# Fitting an antibody to Arabidopsis cryptochrome DASH

This site on the photolyase/cryptochrome alpha/beta domain of Arabidopsis cryptochrome DASH mixes hydrophobic side chains with charged residues and exposed backbone. An antibody must cover the greasy parts while compensating polar groups for the water they lose.

Target: GVTILWFRNDLRVLDNDALYKAWSSSDTILPVYCLDPRLFHTTHFFNFPKTGALRGGFLMECLVDLRKNLMKRGLNLLIRSGKPEEILPSLAKDFGARTVFAHKETCSEEVDVERLVNQGLKRVGNSTKLELIWGSTM

Starting Fv: VH: QVELVQSGAEVKKPGESLKISCKGSGYSFSNYFVGWVRQAPGKGLEWMGEILALFSRIEYSPSFQGQVTISADKSISTAYLQWSSLKASDTAMYYCARIDFFFQVLDYWGQGTLVTVSS VL: DIALTQPASVSGSPGQSITISCTGTSSNPGLVIFFSWYQQHPGKAPKLMIYEDNKRASGVSNRFSGSKSGNTASLTISGLQAEDEADYYCSSGGFSSGSGVFGGGTKLTVL

Predicted structure:
């Protein structure tokens, strides 16, 4: 079946426990990163205010690197602009995903997003489960 | 209005150098990859490589690595494709195209530059 | 690495629906392949028609639709018109990641 691997703040491949678990549990992996507009003042990632533009440029370089590293391992990286709680349920429905894997976050805003994602997954009625994994960066 | 305008057709001899250009307008040029695509006469499309001018990040197709040089000048919103020594087999139409980073597709294309290399 | 295979040609009559196939093969069976389609009229630059398997690019007629089953993508043109006569290329993306690839192209003839 299809497993979604939701990249959040850990934009690396080496020693990634969520990637390892997703790889070992499924024949098909869909890596996804969500560019959440709530973290930026504009609807365009590359048109941030001056300070945001420097931060956005670094994030873009990290995403370019992440995608390239995943491609080296025979995977891809789907990058979507939008809220994770809207994007991930939609993808889970479209691909018939069984599981969404992600690293557990500890910041209250990120924990709230996890709850909203789980609610969205239940709403689409696809039986997709959100599995949060403690990473080595705990 | 997003637009990519390429330099004019070129007629060259083997061994000559050539640099063709692709100027982008109507968008934030340096924040998008620009790709180069070759189409030999009567043949299909071949991806050659791409550049993200913001970081001067360049990727080449293995088939074209070492065969061409891709570069950009973000101050004038222009990408370049360059040969140090042309071969007759370089005769082709060359397109530039803007790459949508999110969907990894070529969403806007230049009009093409025909390069003819013959003795 | 992804390889894309298309038929060399297809034909249809005005008003018919036709389908062009594109089969992707990859050294990694766990890779999800997203397909896009480009139309090229003679002497003109290609134009993006479909992206992410089934999404139409801006300004593209709803007569064009895309679908995917397994690793085989299909471009369907309904209500075939003379101006649809063109070359059609599938692609698996990979642009901006150093892995861009096109299929060999399919010539559509409208009889």
């Amino acid at each position: 079946g299809v497993t979604i691997l939701w990249f959040r703040n850990d934009l690396r491949v080496l020693d990634n426990d969520a990637l390892y678990k997703a790889w070992s549990s499924s024949d098909t992996i869909l890596p996804v990163y969500c560019l959440d507009p709530r973290l930026f003042h504009t609807t365009h990632f590359f048109n941030f205010p001056k300070t945001g533009a420097l931060r956005g440029g670094f994030l873009m370089e990290c995403l370019v690197d992440l995608r390239k590293n995943l491609m080296k391992r025979g995977l891809n990286l789907l990058i979507r602009s939008g809220k994770p709680e809207e994007i991930l349920p939609s993808l889970a429905k479209d691909f018939g995903a069984r599981t969404v894997f992600a690293h557990k976050e500890t910041c209250s805003e990120e924990v709230d997003v996890e709850r909203l994602v789980n609610q969205g997954l239940k709403r689409v009625g696809n039986s997709t489960k959100l599995e949060l994994i403690w990473g080595s960066t705990m | 209005q997003v637009e990519l305008v390429q330099s004019g057709a070129e007629v060259k001899k083997p061994g000559e150098s050539l640099k063709i250009s692709c100027k982008g307008s109507g968008y934030s040029f340096s924040n998008y990859f620009v790709g180069w695509v070759r189409q030999a006469p009567g043949k299909g499309l071949e991806w050659m490589g791409e550049i993200l001018a913001l970081f001067s990040r360049i990727e080449y197709s293995p088939s074209f690595q070492g065969q061409v040089t891709i570069s950009a000048d973000k101050s004038i919103s222009t990408a370049y494709l360059q040969w140090s020594s042309l071969k007759a087999s370089d005769t082709a139409m060359y397109y530039c195209a803007r790459i949508d980073f999110f969907f990894q597709v070529l969403d806007y294309w230049g009009q093409g530059t025909l390069v003819t290399v013959s003795s | 690495d992804i390889a894309l295979t298309q038929p060399a040609s297809v034909s249809g009559s005005p008003g018919q629906s036709i389908t062009i196939s594109c089969t992707g093969t990859s050294s990694n069976p766990g890779l999800v392949i997203f397909f896009s389609w480009y139309q090229q009229h003679p002497g003109k630059a290609p134009k993006l028609m479909i992206y992410e398997d089934n999404k139409r690019a801006s300004g593209v007629s709803n007569r064009f639709s895309g679908s995917k089953s397994g690793n085989t993508a299909s471009l369907t043109i309904s209500g075939l018109q003379a101006e649809d006569e063109a070359d059609y290329y599938c692609s698996s993306g990979g642009f901006s990641s150093g892995s861009g690839v096109f299929g060999g192209g399919t010539k559509l003839t409208v009889l």

All structures are modelled, and each outcome comes from comparing predicted interfaces rather than from measurement. Antibody residues are marked VH or VL and numbered sequentially along each chain; unmarked residues are the target's. Each variant is built on the incumbent, the best design so far.

## VH Arg57Asn + VL Asn28Met + VL Phe34Tyr

VH Arg57 pairs with Asp65, VL Asn28 hydrogen-bonds to Gly74's backbone, and VL Phe34 touches Leu30, Leu78 and Phe95. This variant versus the incumbent: predicted weaker.

Both polar links disappear, and the tyrosine keeps only Phe95. A new hydrogen bond from VH Asn57 to Lys68 apparently cannot compensate.

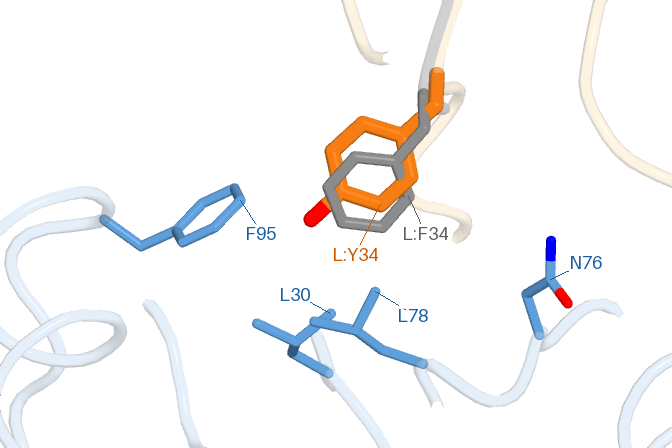
VL Phe34Tyr near Leu30, Leu78 and Phe95, with the old side chain gray, the new orange and target residues blue. In every panel, a dashed line is a polar contact in that particular model; some don't hold up in repeat predictions, and the text doesn't count them.

## VH Leu54Ser + VH Phe55Arg

In CDR-H2, VH Leu54 has no steady partner, while VH Phe55 lies against Gly57 and Glu61. The prediction flags this pair as probably indistinguishable from the incumbent.

The arginine forms a salt bridge with Glu61, perhaps offsetting lost packing along that helix.

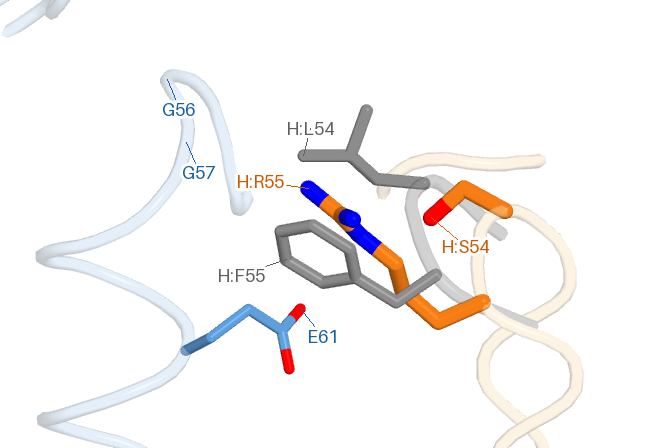
VH Leu54Ser + VH Phe55Arg near Gly57 and Glu61.

## VH Phe33Tyr + VH Leu54Lys + VL Phe34Met

VH Phe33 touches Val64, VH Leu54 is free, and VL Phe34 covers its hydrophobic patch. Introduce these mutations and you get no real shift in predicted binding.

The tyrosine meets target Leu54 and the lysine bonds to Gly56's backbone, but the methionine misses Leu30. Gains and losses seem to cancel.

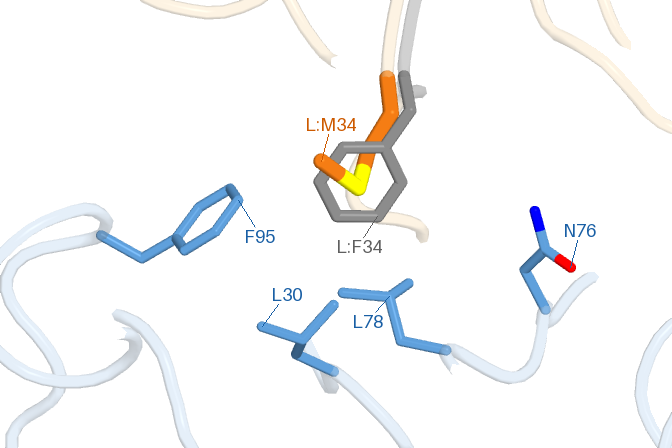
VL Phe34Met near Leu30, Leu78 and Phe95.

## VH Asn31Tyr + VH Phe33Tyr + VH Phe102Tyr

VH Asn31 grazes Met60, VH Phe33 touches Val64, and VH Phe102 contacts Leu35 and Ile79. In predicted binding, this is neither a gain nor a loss.

VH Tyr102 adds Phe48, Arg80 and Ser81, and VH Tyr31 reaches Ala53 and Leu54. Reduced packing around Val64 may absorb any benefit.

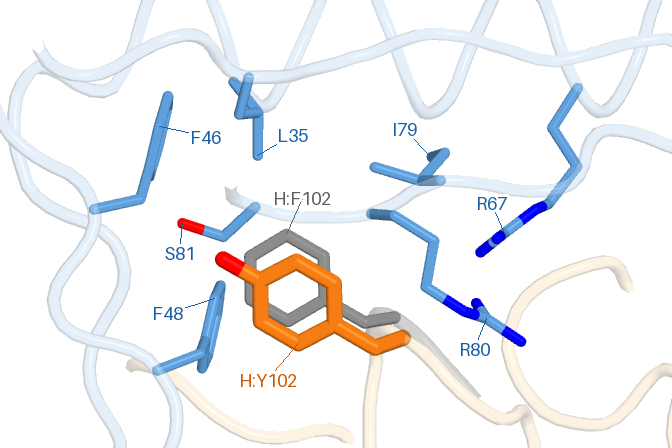
VH Phe102Tyr near Leu35, Ile79, Arg80 and Ser81.

## VH Phe33Leu + VL Pro29Asn

VH Phe33 rests on Val64; VL Pro29 has no steady contact. Following these mutations, the modelled complex is far less stable.

No reliable pose emerges, so contacts cannot explain it. The ring or the proline may support loop shape.

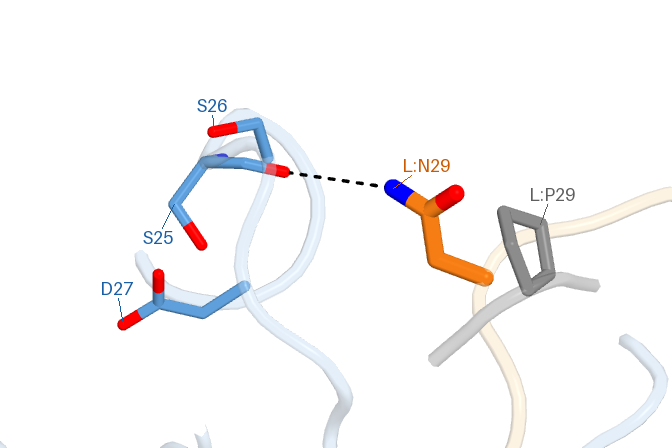
VL Pro29Asn in superimposed binders, near Ser25, Ser26 and Asp27.

## VH Leu54Ser + VH Phe102Asp

VH Leu54 is unengaged, while VH Phe102 of CDR-H3 covers Leu35 and Ile79. This pair versus the incumbent: predicted weaker.

The aspartate hydrogen-bonds to Arg80 and Ser81 but loses Leu35. Since the serine was tolerated earlier, a charge beside hydrophobic residues is the likelier cost.

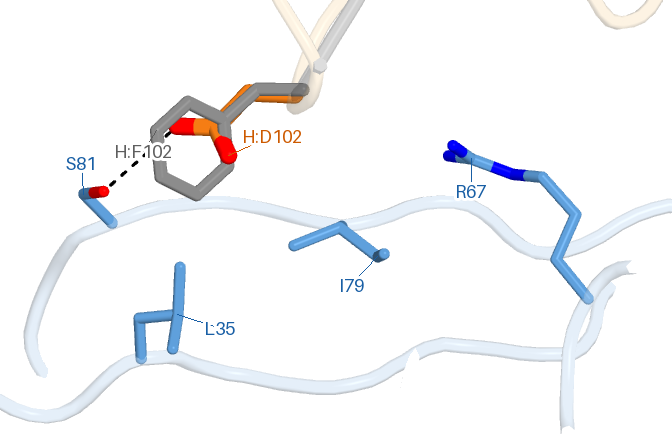
VH Phe102Asp near Leu35, Ile79 and Ser81.

## VH Asn31Tyr + VH Gln104Asp

VH Asn31 brushes Met60; VH Gln104 leans on Arg67 and hydrogen-bonds to Asn76. The prediction flags this variant as probably level with the incumbent.

The tyrosine finds Phe46. The aspartate trades the Asn76 bond for an Arg67 salt bridge, plausibly an even exchange.

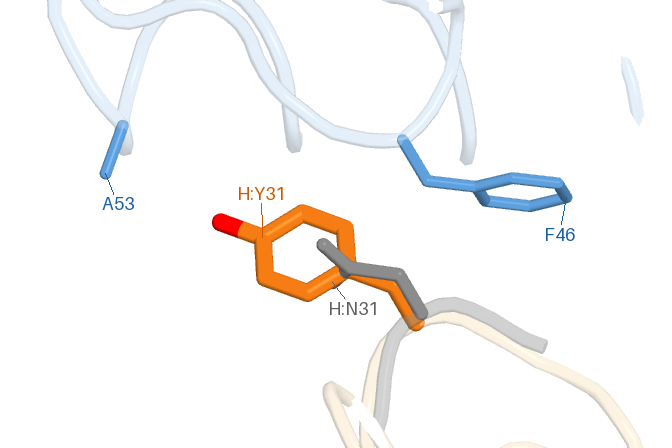
VH Asn31Tyr near Phe46 and Ala53.

## VL Gly30Lys + VL Leu31Arg

In CDR-L1, VL Gly30 bonds backbone to backbone with Ile29, and VL Leu31 touches Leu75. Introduce this pair and you get improved predicted binding, and a new incumbent.

Both contacts survive. The lysine also lies against Trp23 and Asp27 and bonds to the backbones of Trp23 and Ser26, while the arginine bonds to Gly74's backbone. Long hydrogen-bond donors probably suit these exposed carbonyls.

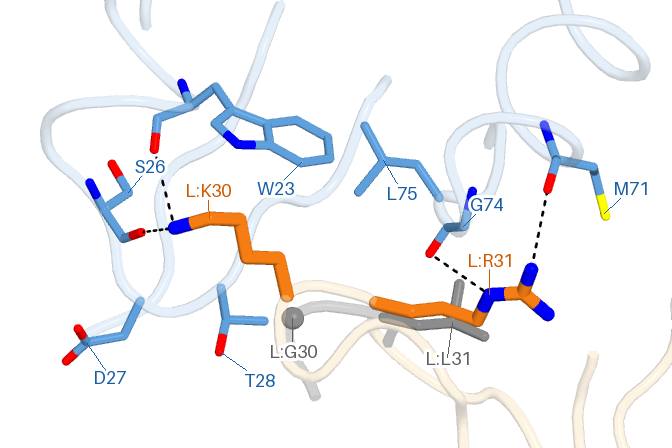
VL Gly30Lys + VL Leu31Arg near Trp23, Ser26, Gly74 and Leu75.

## VH Asn31Arg + VL Lys30Gly

VH Asn31 skims Met60, while VL Lys30 holds Trp23, Ser26 and Asp27. In predicted binding, this is a step backward.

Glycine keeps only the Ile29 backbone bond, and the arginine hardly engages. This suggests that the lysine side chain contributes, though it is not tested alone.

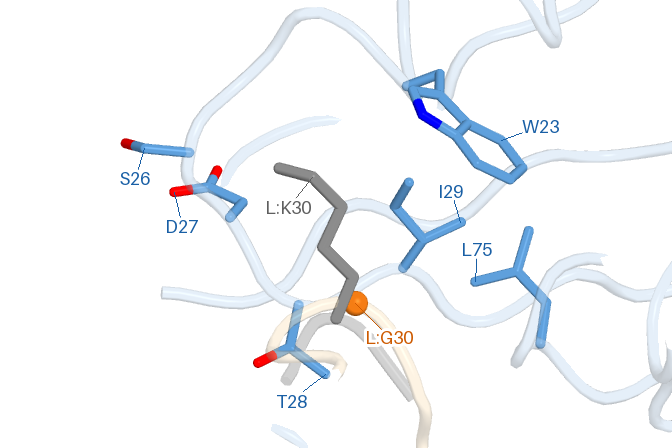
VL Lys30Gly near Trp23, Ser26 and Ile29.

## VH Asn31Met + VH Glu59Gln + VL Ser97Trp

VH Asn31 grazes Met60, VH Glu59 pairs with Lys68, and VL Ser97 touches Arg67 and Met71. Following these mutations, the modelled complex is less stable.

The methionine adds little, and the tryptophan swaps Met71 for Asn76 and Leu77. Neutral glutamine forfeits the Lys68 salt bridge, a plausible cost.

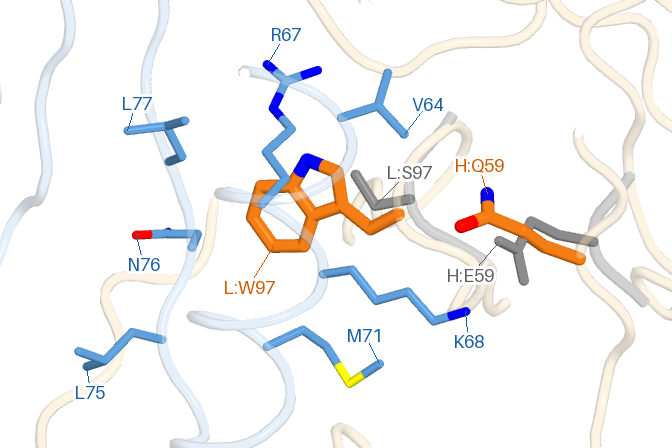
VH Glu59Gln + VL Ser97Trp near Arg67, Lys68 and Asn76.

## VH Phe102Leu + VL Glu52Gln + VL Ser97Trp

VH Phe102 covers Leu35 and Ile79, VL Glu52 pairs with Arg80, and VL Ser97 meets Arg67 and Met71. This trio versus the incumbent: predicted weaker.

The leucine loses Leu35, and the tryptophan settles against Lys68 and Met71. Salt bridges to Arg80 and Lys68 both vanish, which likely contributes.

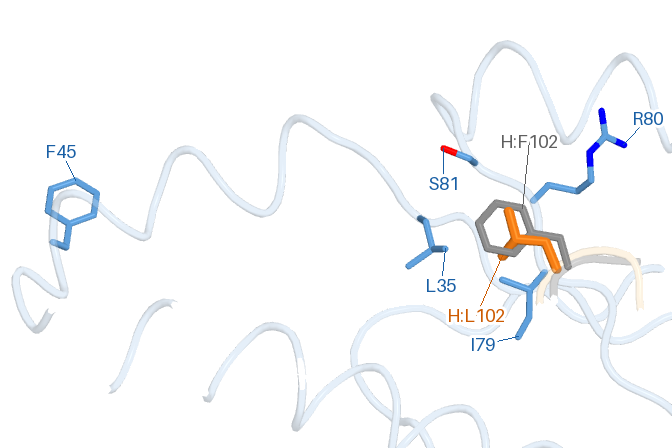
VH Phe102Leu near Leu35 and Ile79.

## VH Gln104Val + VL Asn28Glu + VL Glu52Gln

VH Gln104 bonds to Asn76, VL Asn28 to the backbones of Arg73 and Gly74, and VL Glu52 to Arg80. The prediction flags this variant as probably looser.

All these polar links go. Valine cannot form side-chain hydrogen bonds, glutamate cannot donate to carbonyls, and glutamine lacks charge, so any could be responsible.

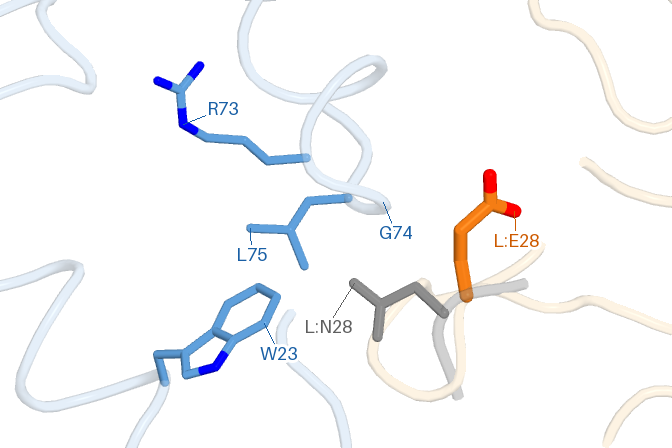
VL Asn28Glu near Arg73 and Gly74.

## VH Asn31Tyr + VL Ile33Leu + VL Ser96Gly

VH Asn31 brushes Met60, VL Ile33 has no steady partner, and VL Ser96 hydrogen-bonds to Arg67. Introduce these mutations and predicted binding improves, so all are carried forward.

The tyrosine rests against Met60, while neither VL residue engages the target. That packing may help, but earlier variants with this tyrosine were neutral, so VL loop shape could also matter.

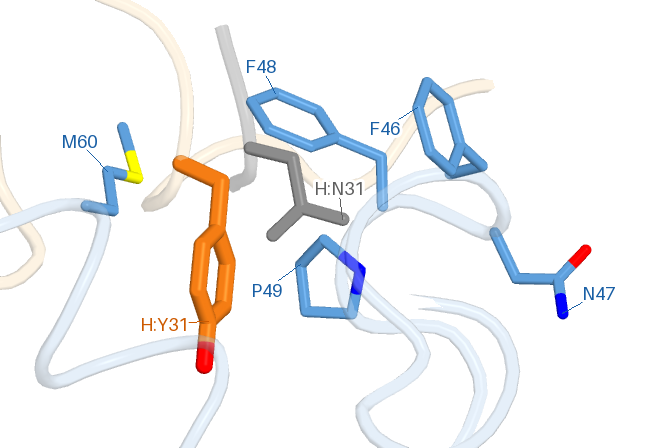
VH Asn31Tyr near Phe46, Pro49 and Met60.

## VH Phe101Gln + VH Gln104Ser + VL Arg31Leu

VH Phe101 nestles among Met60, Leu63 and Ile79, VH Gln104 touches Arg67, and VL Arg31 meets Gly74 and Leu75. In predicted binding, this is a large step backward.

The antibody cannot be placed reliably. Making the central phenylalanine polar is the leading suspect, on chemical grounds alone.

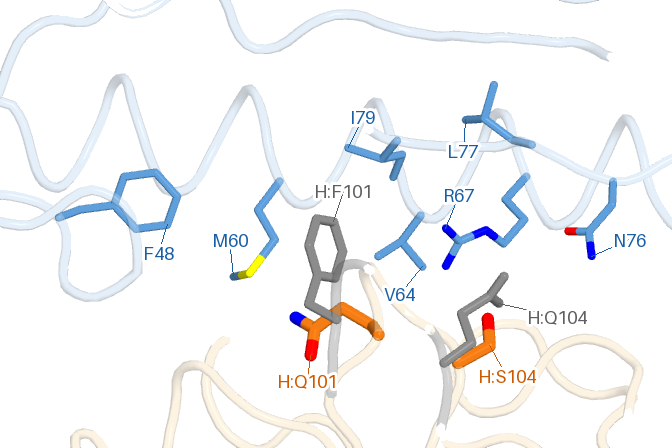
VH Phe101Gln + VH Gln104Ser near Met60, Arg67 and Ile79.

## VH Leu52Val + VL Lys30Met + VL Gly93His

VH Leu52 touches Met60, VL Lys30 bonds to Trp23 and Ser26, and VL Gly93 is unengaged. Following these mutations, the modelled complex is about equally stable.

The valine scarcely reaches Met60, and the methionine replaces side-chain hydrogen bonds with wider packing. The histidine adds Met71 and Asn76, possibly compensating.

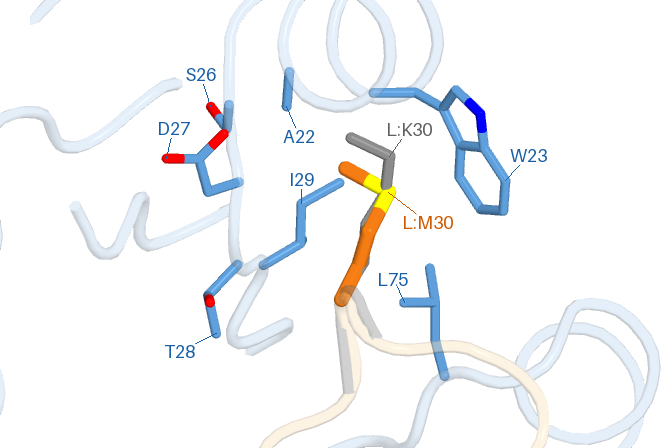
VL Lys30Met near Trp23, Asp27 and Ile29.

## VH Phe55Ile + VH Phe102Leu + VH Gln104Glu

VH Phe55 touches Glu61, VH Phe102 covers Leu35 and Ile79, and VH Gln104 meets Arg67. This variant versus the incumbent: predicted weaker.

Those contacts persist, and the glutamate even adds an Arg67 salt bridge. Contacts explain little here; the aromatic rings may simply fit better.

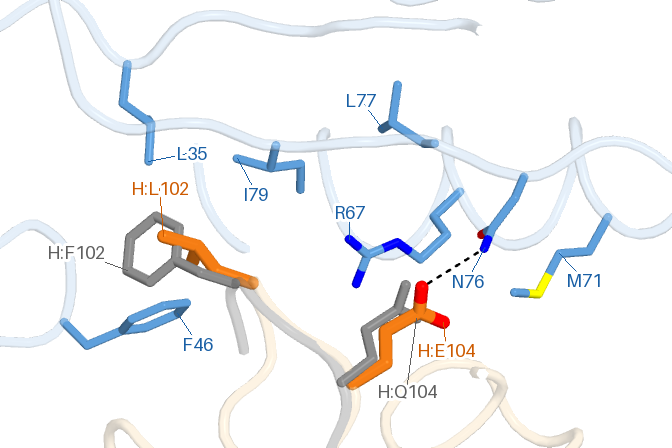
VH Phe102Leu + VH Gln104Glu near Leu35, Arg67 and Ile79.

## VH Tyr31Val + VL Arg31Val + VL Ser99Phe

VH Tyr31 touches Met60, VL Arg31 meets Gly74 and Leu75, and VL Ser99 contacts Met71. The prediction flags this trio as probably indistinguishable from the incumbent.

Met60 packing fades, while the phenylalanine adds Lys72. VL Val31 keeps both neighbours, suggesting that arginine is dispensable there.

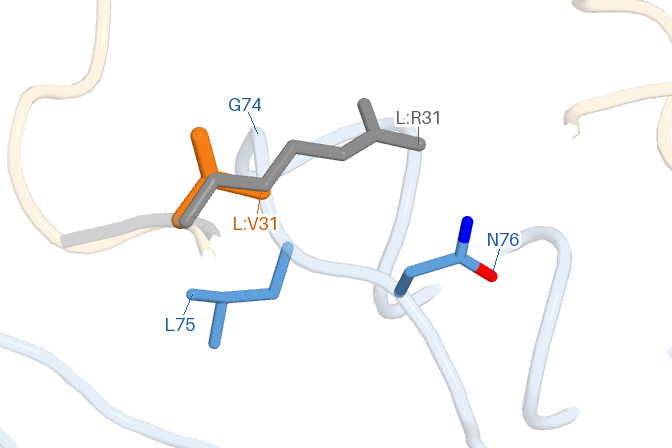
VL Arg31Val near Gly74 and Leu75.

## VL Lys30Met + VL Val32Leu

VL Lys30 holds Trp23, Ser26 and Ile29; VL Val32 sits against Leu30 and Phe95. Introduce this pair and you get a decline in predicted binding.

The pose shifts: the methionine moves to Leu30, Leu75 and Asn76, and the leucine disengages. Because this methionine was tolerated before, the larger leucine probably fits poorly.

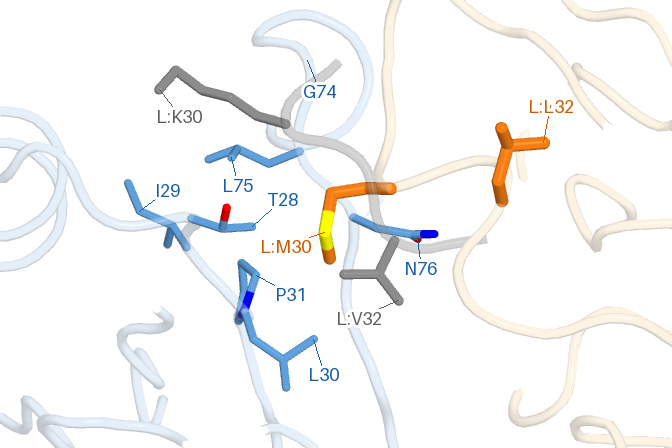
VL Lys30Met + VL Val32Leu in superimposed binders, near Leu30, Leu75 and Asn76.

## VH Tyr32His + VH Phe102Tyr + VL Gly94Asn

VH Tyr32 and VL Gly94 lack steady contacts, while VH Phe102 covers Leu35 and Ile79. In predicted binding, this is an improvement, and it becomes the incumbent.

VH Tyr102 keeps that packing, extends to Arg80 and Ser81, and gains a backbone hydrogen bond with Arg80. The other new residues hardly engage. The tyrosine is the likeliest contributor, although its earlier variant was neutral, so context may matter.

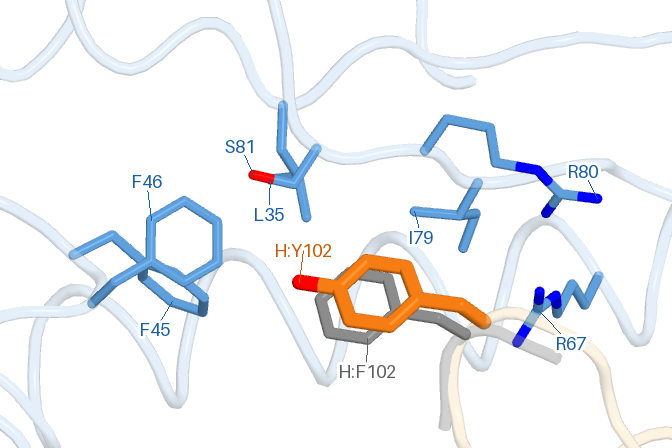
VH Phe102Tyr near Leu35, Ile79, Arg80 and Ser81.

## What the target asks of a binder

The best design carries VH Asn31Tyr + Tyr32His + Phe102Tyr and VL Gly30Lys + Leu31Arg + Ile33Leu + Gly94Asn + Ser96Gly. Its interface is confidently modelled, and it is predicted to bind far better than the start.

Final Fv: VH: QVELVQSGAEVKKPGESLKISCKGSGYSFSYHFVGWVRQAPGKGLEWMGEILALFSRIEYSPSFQGQVTISADKSISTAYLQWSSLKASDTAMYYCARIDFYFQVLDYWGQGTLVTVSS VL: DIALTQPASVSGSPGQSITISCTGTSSNPKRVLFFSWYQQHPGKAPKLMIYEDNKRASGVSNRFSGSKSGNTASLTISGLQAEDEADYYCSSGNFGSGSGVFGGGTKLTVL

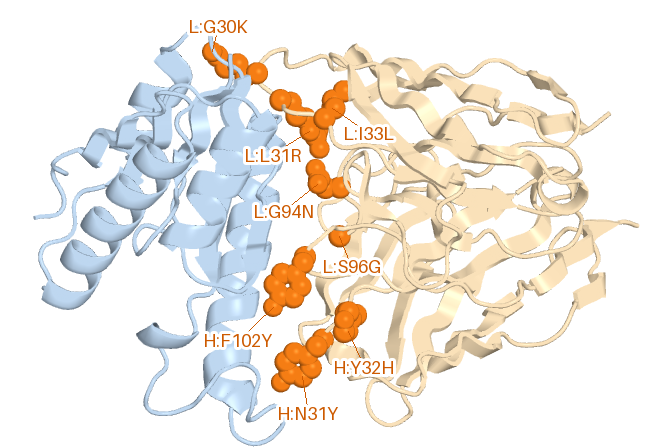
The final complex, with the target pale blue, the antibody pale orange and mutated side chains as orange spheres.

Because mutations came in groups, preferences at single positions remain inferences. The predictions favor an aromatic CDR-H3 core: VH Phe101 against Met60, Leu63 and Ile79, and VH Tyr102 across Leu35 and the Ile79–Ser81 strand. VH Tyr31 and VH Phe55 help cover Met60, while VL Val32 and VL Phe34 supply hydrophobic packing against Leu30 and Phe95.

Around this core, they favor hydrogen-bond donors at VL 28 and VL 30 for exposed backbone, and acids at VL 52 and VH 59 for Arg80 and Lys68. They disfavor variants that neutralize those acids, remove the rings at VH 101 or VH 102, enlarge VL Val32, put tryptophan at VL 97, or replace VH Phe33 and VL Pro29 together.